Nanobody mutants against the ribosome-associated translation inhibitor RaiA

The target is RaiA from Flavobacteriaceae: MKNPIQIQFVKIAVSESLTDYITNKLDVLFRKYPQLIKAQVYIKKETENRDKECVCEIELSLPGPRLFASSKEYNFEVSVKHTISELEHQLQKGKAKLLATH

The starting nanobody, numbered sequentially along its chain: QVQLQESGGGLVQAGGSLRLSCAASGILMRLMNVAWYRQTPGKQRERIAIIDTGLIINYVDSVKGRFTISRDDAKNTMYLQMNSLIPEDTAVYYCNLFSTVDGTVTLFWGRGTQVTVSS

Here is the predicted structure of the unmutated complex.
């Protein structure tokens, strides 16, 4: 196994369905970017924001600096999707920068 | 370093059988929940069988009675016996080890093995 995933449910109950959702979304990312080593996910609720309380934070390990993204949304699936989308944007930007630095 | 390696996949006729194996290294399987997942093109990866650390076994309805999950903790290996195969069982099969500690889920995946069931 080359891409371990850790998901921390911070002060909320572990959700098997959300775990499966996150795993499926990250699997797509790991297949596109074989340099990725592992993912650390934090799933938490922010009690001070009544409208966007569902927080997803993801840290990706790869050779070189780690990548991080976070999203606050009305539900966890949307926050996961948006966080992964931002991480992919960062991965694409990093790839273009590497190719441009000759 | 944790590695999971599936084996035993291949091409088989409908009605046939296959036995998949998943050997683990770098981690003690007896401390983990063990599961088999499968994925067909265009669909999400689905868990089809699980043995938890309490040795409780569950299957999805589509494989119940036909598939048997087992584990051999002394050999650090788990198995999936697949009987009465049908074309709908065609998929990549993944072994999975996971644990849940203090609200943290840690998952390890194999690379997958292709199973193709011809009509």
């Amino acid at each position: 196994m080359k891409n371990p995933i850790q998901i921390q449910f911070v002060k909320i109950a572990v959700s098997e369905s959300l775990t499966d959702y996150i795993t499926n979304k990250l699997d797509v990312l790991f297949r596109k970017y074989p340099q990725l080593i592992k993912a650390q996910v934090y799933i938490k609720k922010e009690t001070e924001n009544r409208d966007k309380e569902c927080v997803c934070e993801i840290e990706l390990s790869l050779p070189g600096p780690r990548l991080f993204a976070s999203s606050k949304e009305y539900n966890f699936e949307v926050s996961v999707k948006h966080t992964i989308s931002e991480l992919e944007h960062q991965l694409q930007k990093g790839k273009a920068k590497l190719l441009a630095t000759h | 370093q944790v590695q999971l390696q599936e084996s035993g996949g291949g091409l088989v006729q409908a009605g046939g059988s296959l036995r998949l194996s998943c050997a683990a290294s770098g981690i003690l399987m007896r401390l983990m929940n063990v599961a088999w997942y499968r994925q067909t093109p265009g669909k999400q990866r689905e868990r089809i069988a699980i043995i938890d650390t309490g040795l409780i076994i569950n299957y999805v309805d589509s494989v119940k009675g036909r598939f048997t999950i087992s584990r051999d903790d002394a050999k650090n290996t788990m198995y999936l016996q697949m009987n009465s195969l049908i074309p709908e069982d065609t998929a990549v099969y993944y072994c999975n080890l996971f644990s849940t500690v203090d609200g943290t889920v840690t998952l390890f995946w194999g690379r997958g093995t292709q199973v193709t069931v011809s009509s």

Structures and binding effects here are model predictions, and experiments might show otherwise.

The first mutant is G103V/L107S, in the binder's CDR3. Gly103 and Leu107 make backbone hydrogen bonds with target Phe9 and Ile5 respectively, and the leucine rests against target Ile5 and Thr19. According to the prediction, the pair makes the binder far worse at holding the target. No reliable pose emerges. Serine may be too small and polar to replace leucine, or valine may restrict a backbone that needs glycine's freedom.

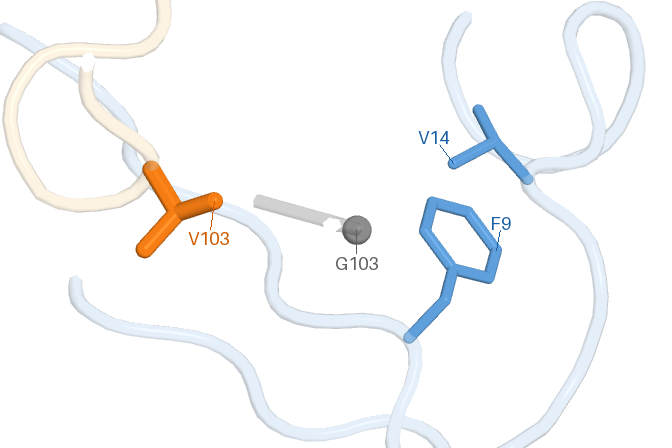
G103V laid onto the parent's pose near target Phe9 and Val14, with the old side chain gray, the new one orange and target residues blue. Dashes in these pictures mark polar contacts in a single prediction; the discussion ignores those that don't recur across predictions.

T106S/L107I alters the same leucine and binder Thr106, which touches and hydrogen-bonds to target Gln6. These changes are expected to lower affinity. The binding geometry becomes uncertain. Both are conservative, so a lost methyl group or a shifted branch point may be enough to disturb the fit.

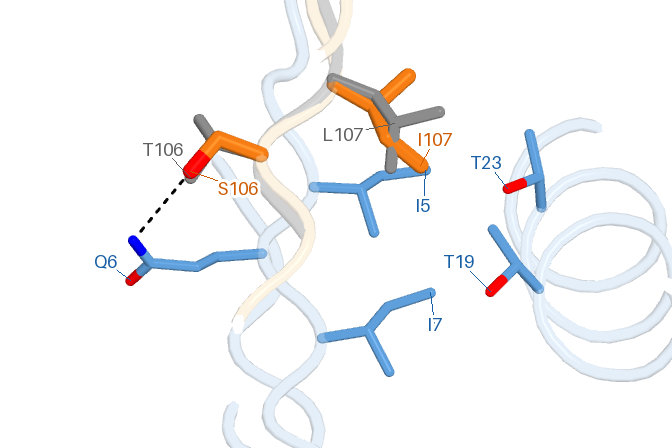
L107I and T106S with target Ile5, Gln6, Ile7, Thr19 and Thr23.

T106N/L107M again replaces the binder residues facing target Gln6, Ile5 and Thr19. The computed call is weakened binding relative to the parent, and the binder cannot be placed with confidence. Asparagine is still polar and methionine still hydrophobic, which suggests that shape matters too.

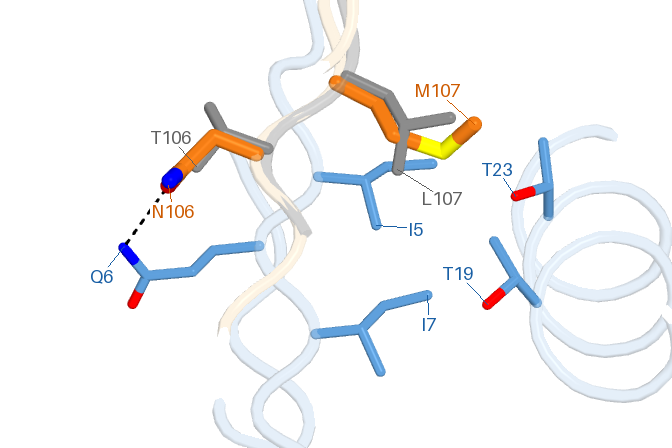
L107M and T106N with target Ile5, Gln6, Ile7, Thr19 and Thr23.

L55G/T104L changes binder Leu55, a CDR2 residue without lasting target contact, and Thr104, which lies against target Gln6. With the binder so modified, predicted affinity rises sharply. Leu104 leans on target Gln8, the backbones of binder Asp102 and Gly103 gain hydrogen bonds to that glutamine, and binder Val105 reaches target Val14. Gly55 makes no steady contact either. Leucine may seat the loop better along the target strand, though the two changes are not separated. This mutant becomes the parent.

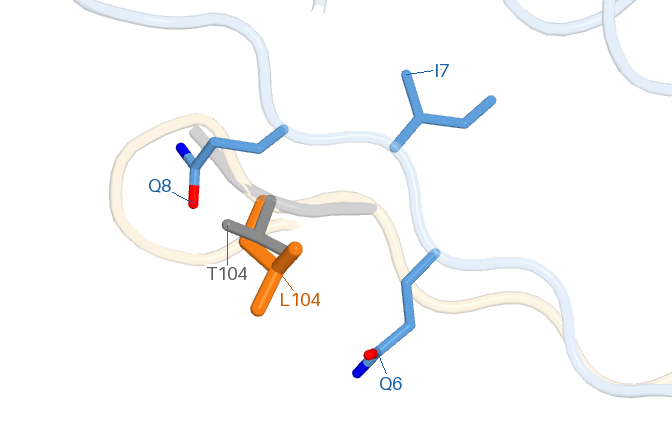
T104L with target Gln6, Ile7 and Gln8.

In V105P/F108Y, the outgoing binder Val105 pairs its backbone with target Ile7 and touches Phe9 and Val14, while binder Phe108 sits against target Pro4. The modelled effect is a large impairment, with no dependable pose. Proline has no amide hydrogen to donate and probably disrupts strand pairing; tyrosine's part is unknown.

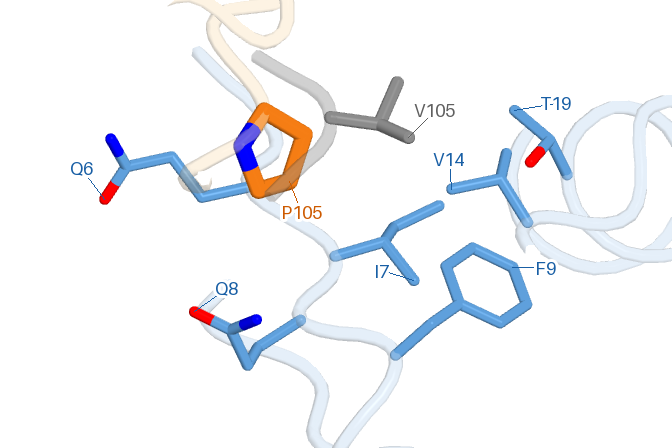
V105P laid onto the parent's pose, with target Gln6, Ile7, Gln8, Phe9, Val14 and Thr19.

V105L/T106S/L107E/F108Q rewrites the binder stretch running along target Pro4 to Ile7. The set is predicted to weaken binding greatly. The nanobody adopts a different pose: Leu105 and Glu107 meet target Pro65, Ser106 grazes it, Glu107 forms a salt bridge with target Arg66, and Gln108 finds no stable partner. A charge probably suits the original site beside Ile5 poorly, and the new contacts apparently do not compensate.

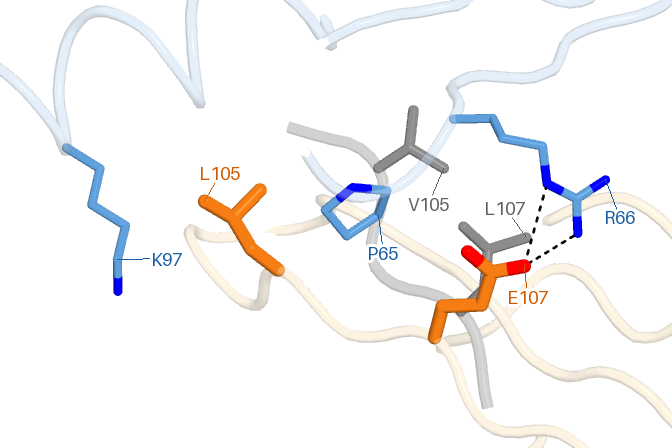
L107E and V105L with the old binder laid onto the new pose, near target Pro65, Arg66 and Lys97.

G103T/V105L/T106N/L107I replaces binder residues that hydrogen-bond to the target strand from Ile5 to Phe9. The prediction has this mutant holding the target far less well, and its position is unresolved. Although 105 and 107 stay hydrophobic, the combined reshaping may prevent close backbone pairing.

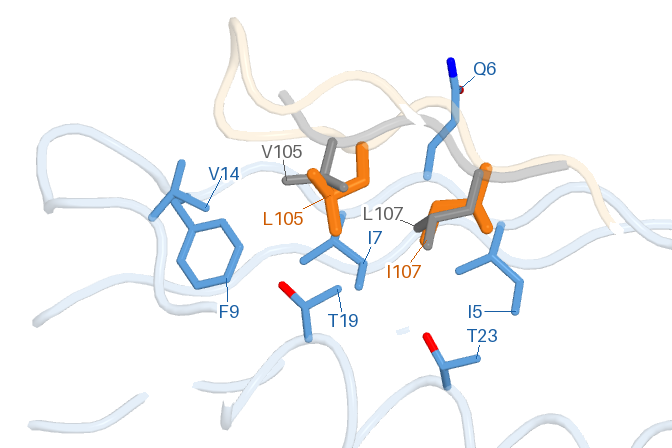
V105L and L107I laid onto the parent's pose, with target Ile5, Gln6, Ile7, Phe9, Val14, Thr19 and Thr23.

T100V/L104T changes binder Thr100, which touches target Val14, and Leu104, which touches target Gln8. Affinity is expected to drop. Val100 only brushes Val14, Thr104 returns to Gln6, and the backbone hydrogen bonds from binder Asp102 and Gly103 to Gln8 disappear. Since Gly55 is still present, this hints that leucine contributed to the earlier gain, though Val100 clouds the comparison.

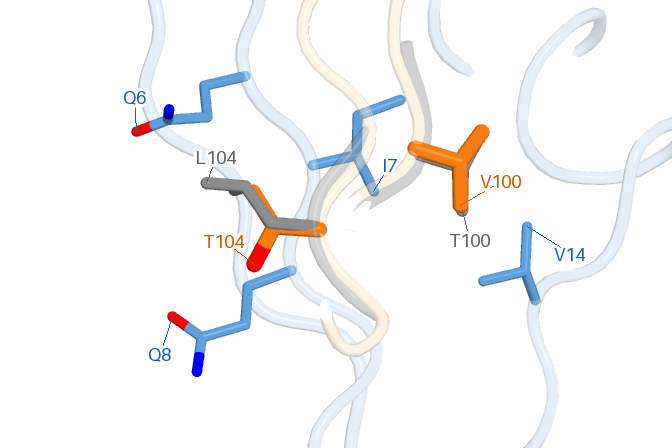
L104T and T100V with target Gln6, Ile7, Gln8 and Val14.

I56E/T100I/L104T/L107S changes binder Ile56, a CDR2 residue with no regular target partner, along with those touching target Val14, Gln8, Ile5 and Thr19. The computed call is much weaker binding than the parent's. No trustworthy pose is found. Replacing both leucines with small polar residues plausibly removes too much nonpolar surface.

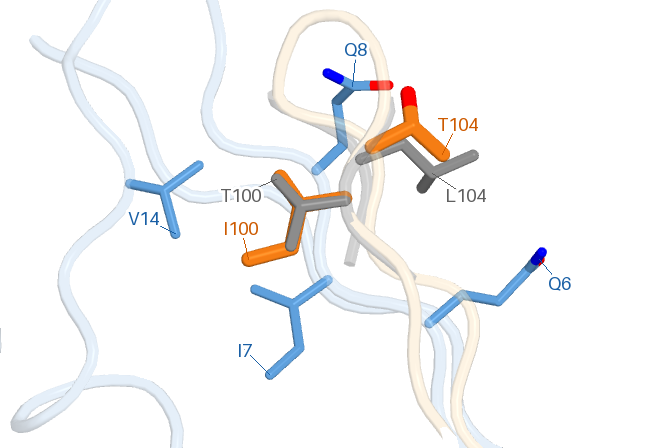
L104T and T100I laid onto the parent's pose, with target Gln6, Ile7, Gln8 and Val14.

M32L/T100V/L104V/F108W alters binder Met32, in CDR1 and without steady target contact, and the residues against target Val14, Gln8 and Pro4. Predicted affinity climbs substantially. Trp108 covers target Asn3 as well as Pro4, binder Thr106 reaches Pro4, and the backbone of binder Trp109 hydrogen-bonds to Asn3. Val104 stays against Gln8, although the Asp102 and Gly103 hydrogen bonds to Gln8 are lost. Val100 skims Val14, and Leu32 gains no partner. The larger ring may secure the target's N-terminal segment. All four changes pass into the new parent.

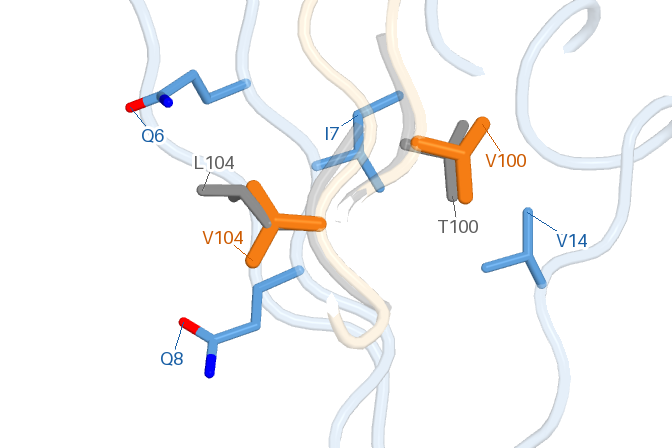
L104V and T100V with target Gln6, Ile7, Gln8 and Val14.

V100T/W108F reverts binder Val100, at the fringe of target Val14, and Trp108, over target Asn3 and Pro4. A large impairment is the modelled result. Phe108 touches only Pro4, binder Trp109 loses its bond to Asn3, and binder Thr106 no longer nestles against Pro4 or Gln6, though binder Val104 picks up Gln6. Thr100 is as marginal as valine was, so losing tryptophan is the likelier cause, without being isolated.

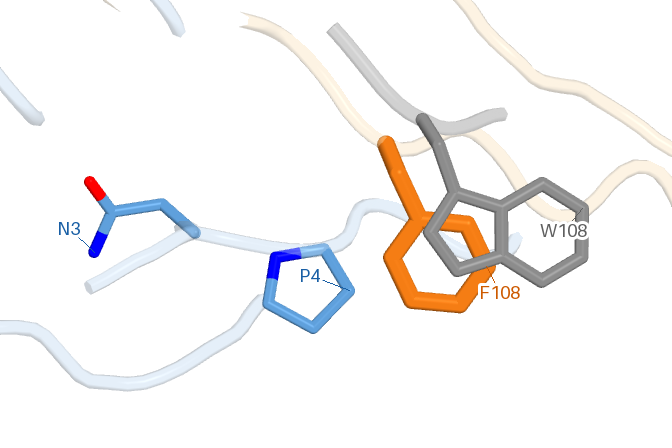
W108F with target Asn3 and Pro4.

G103K/V104A changes binder Gly103, backbone-paired with target Phe9, and Val104, against target Gln8. The pair is predicted to weaken binding markedly. Yet Lys103 keeps the pairing and touches target Phe9, Ile12 and Val14, backbone hydrogen bonds from 102 and 103 to Gln8 return, and Ala104 still meets Gln8. Binder Thr106 loses its snug fit against Gln6. The contacts do not readily explain so large a loss.

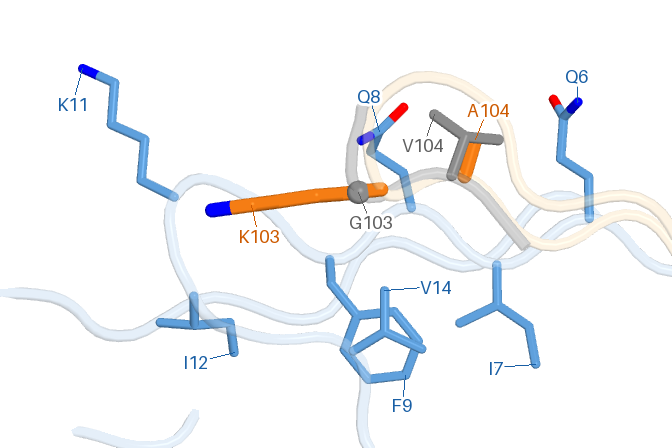
G103K and V104A with target Gln6, Ile7, Gln8, Phe9, Lys11, Ile12 and Val14.

G103T/L107H replaces the binder glycine paired with target Phe9 and the leucine against target Ile5 and Thr19. According to the prediction, the binder's hold becomes far poorer, and no convincing pose forms. A polar ring may fit badly where leucine sat, and threonine may constrain the loop.

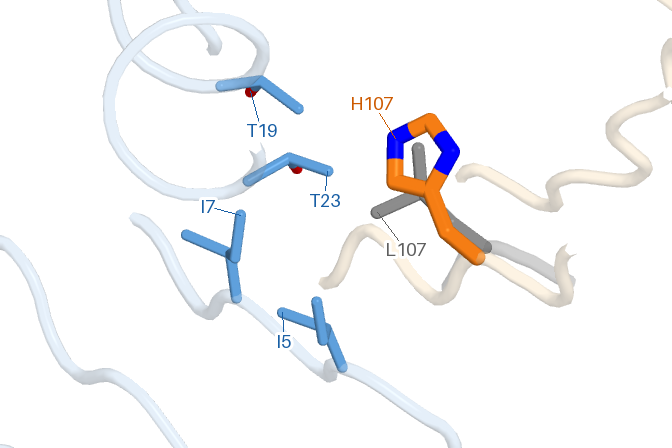
L107H with target Ile5, Ile7, Thr19 and Thr23.

V100Y/W108I changes the binder's light contact with target Val14 and its ring over target Asn3 and Pro4. Affinity is expected to fall steeply. The pose is uncertain. Isoleucine lacks tryptophan's broad face, consistent with the earlier reversion, but tyrosine could also crowd position 100.

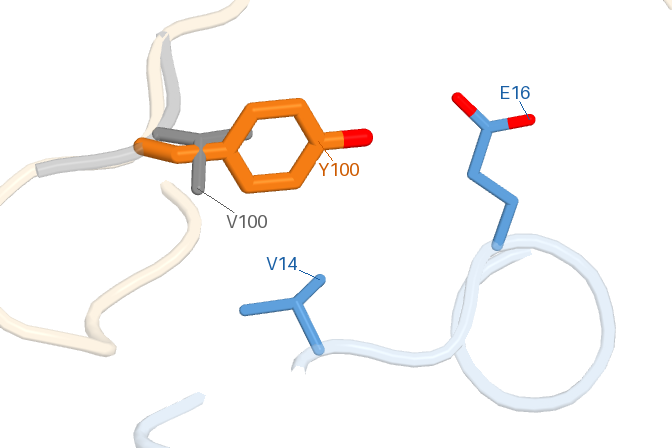
V100Y with target Val14 and Glu16.

V100G/V105Q/T106D/L107V changes the binder valine near target Val14 and the run contacting target Pro4 to Ile7, Phe9, Val14 and Thr19. The computed call is severely weakened binding, without a settled pose. Glutamine puts a polar group at a hydrophobic site, aspartate adds charge and valine shortens the reach of 107; any could contribute.

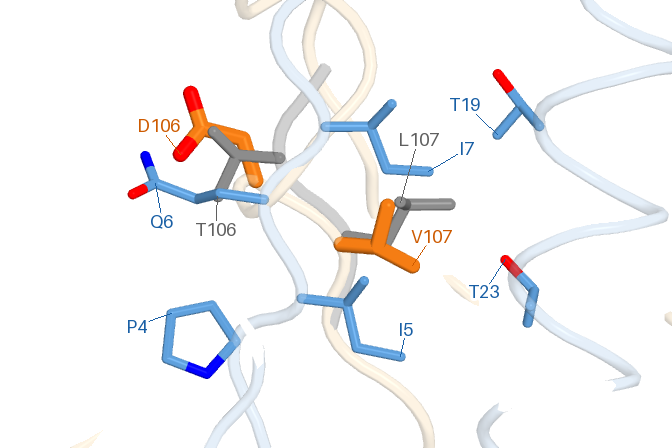
T106D and L107V laid onto the parent's pose, with target Pro4, Ile5, Gln6, Ile7, Thr19 and Thr23.

G103Y/V105N replaces the binder residues backbone-paired with target Phe9 and Ile7, the valine also touching Phe9 and Val14. Predicted affinity falls a long way, and the complex has no well-defined arrangement. Asparagine favors strands less than valine does and probably suits these nonpolar neighbors poorly, while tyrosine may hinder the loop.

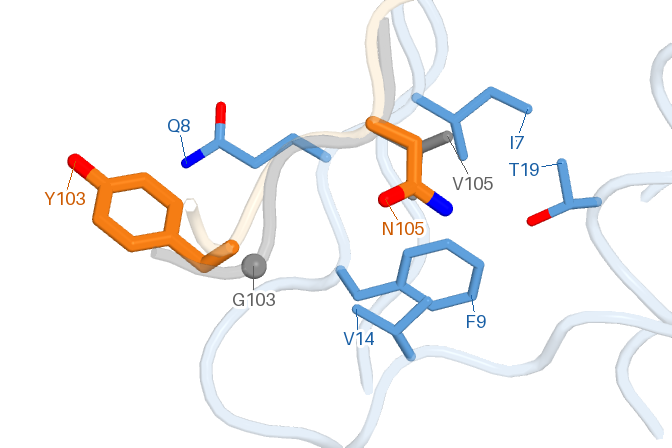
V105N and G103Y laid onto the parent's pose, with target Ile7, Gln8, Phe9, Val14 and Thr19.

The best design is the parent carrying M32L/L55G/T100V/T104V/F108W relative to the start. It is predicted to bind far better than the starting nanobody, with a confidently modelled interface.

Its sequence is: QVQLQESGGGLVQAGGSLRLSCAASGILMRLLNVAWYRQTPGKQRERIAIIDTGGIINYVDSVKGRFTISRDDAKNTMYLQMNSLIPEDTAVYYCNLFSVVDGVVTLWWGRGTQVTVSS

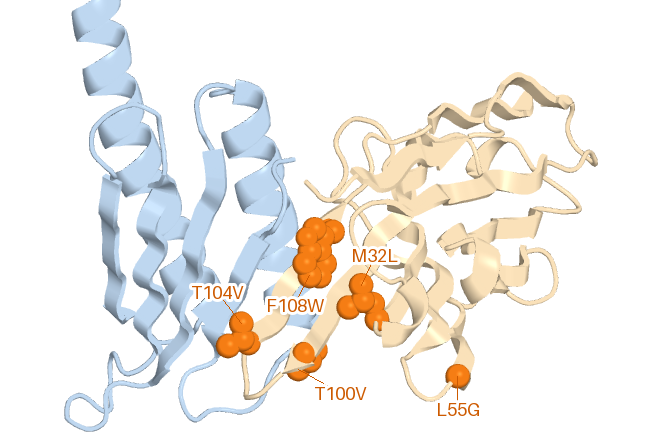
The whole final complex, with the target pale blue, the binder pale orange and side chains that differ from the start as orange spheres.

The predictions favor a CDR3 that runs alongside RaiA's N-terminal strand, with the backbones of binder Gly103, Val105 and Leu107 bonded to target Phe9, Ile7 and Ile5. They favor glycine at 103, valine at 105 against Phe9 and Val14, threonine at 106 for Gln6, and leucine at 107 against Ile5 and Thr19. Every mutant altering any of these fares worse in the models, even with conservative replacements, though none is a single change. Both predicted gains come with leucine or valine at 104, against Gln8, and one with tryptophan at 108, over Asn3 and Pro4. Binder positions 32, 55 and 100 have no demonstrated role of their own.

The binder's framework, never varied here, holds the target helix: Tyr37 hydrogen-bonds to Asp20, Tyr94 to Arg31, and Arg45 and Arg47 form salt bridges with Asp27 and Glu16, while Trp109 rests on Thr23 and Met1. The predictions argue against proline in the pairing strand, polar or charged residues at 105 and 107, added bulk at 103 and a smaller side chain at 108. Extra contacts alone do not ensure better predicted binding.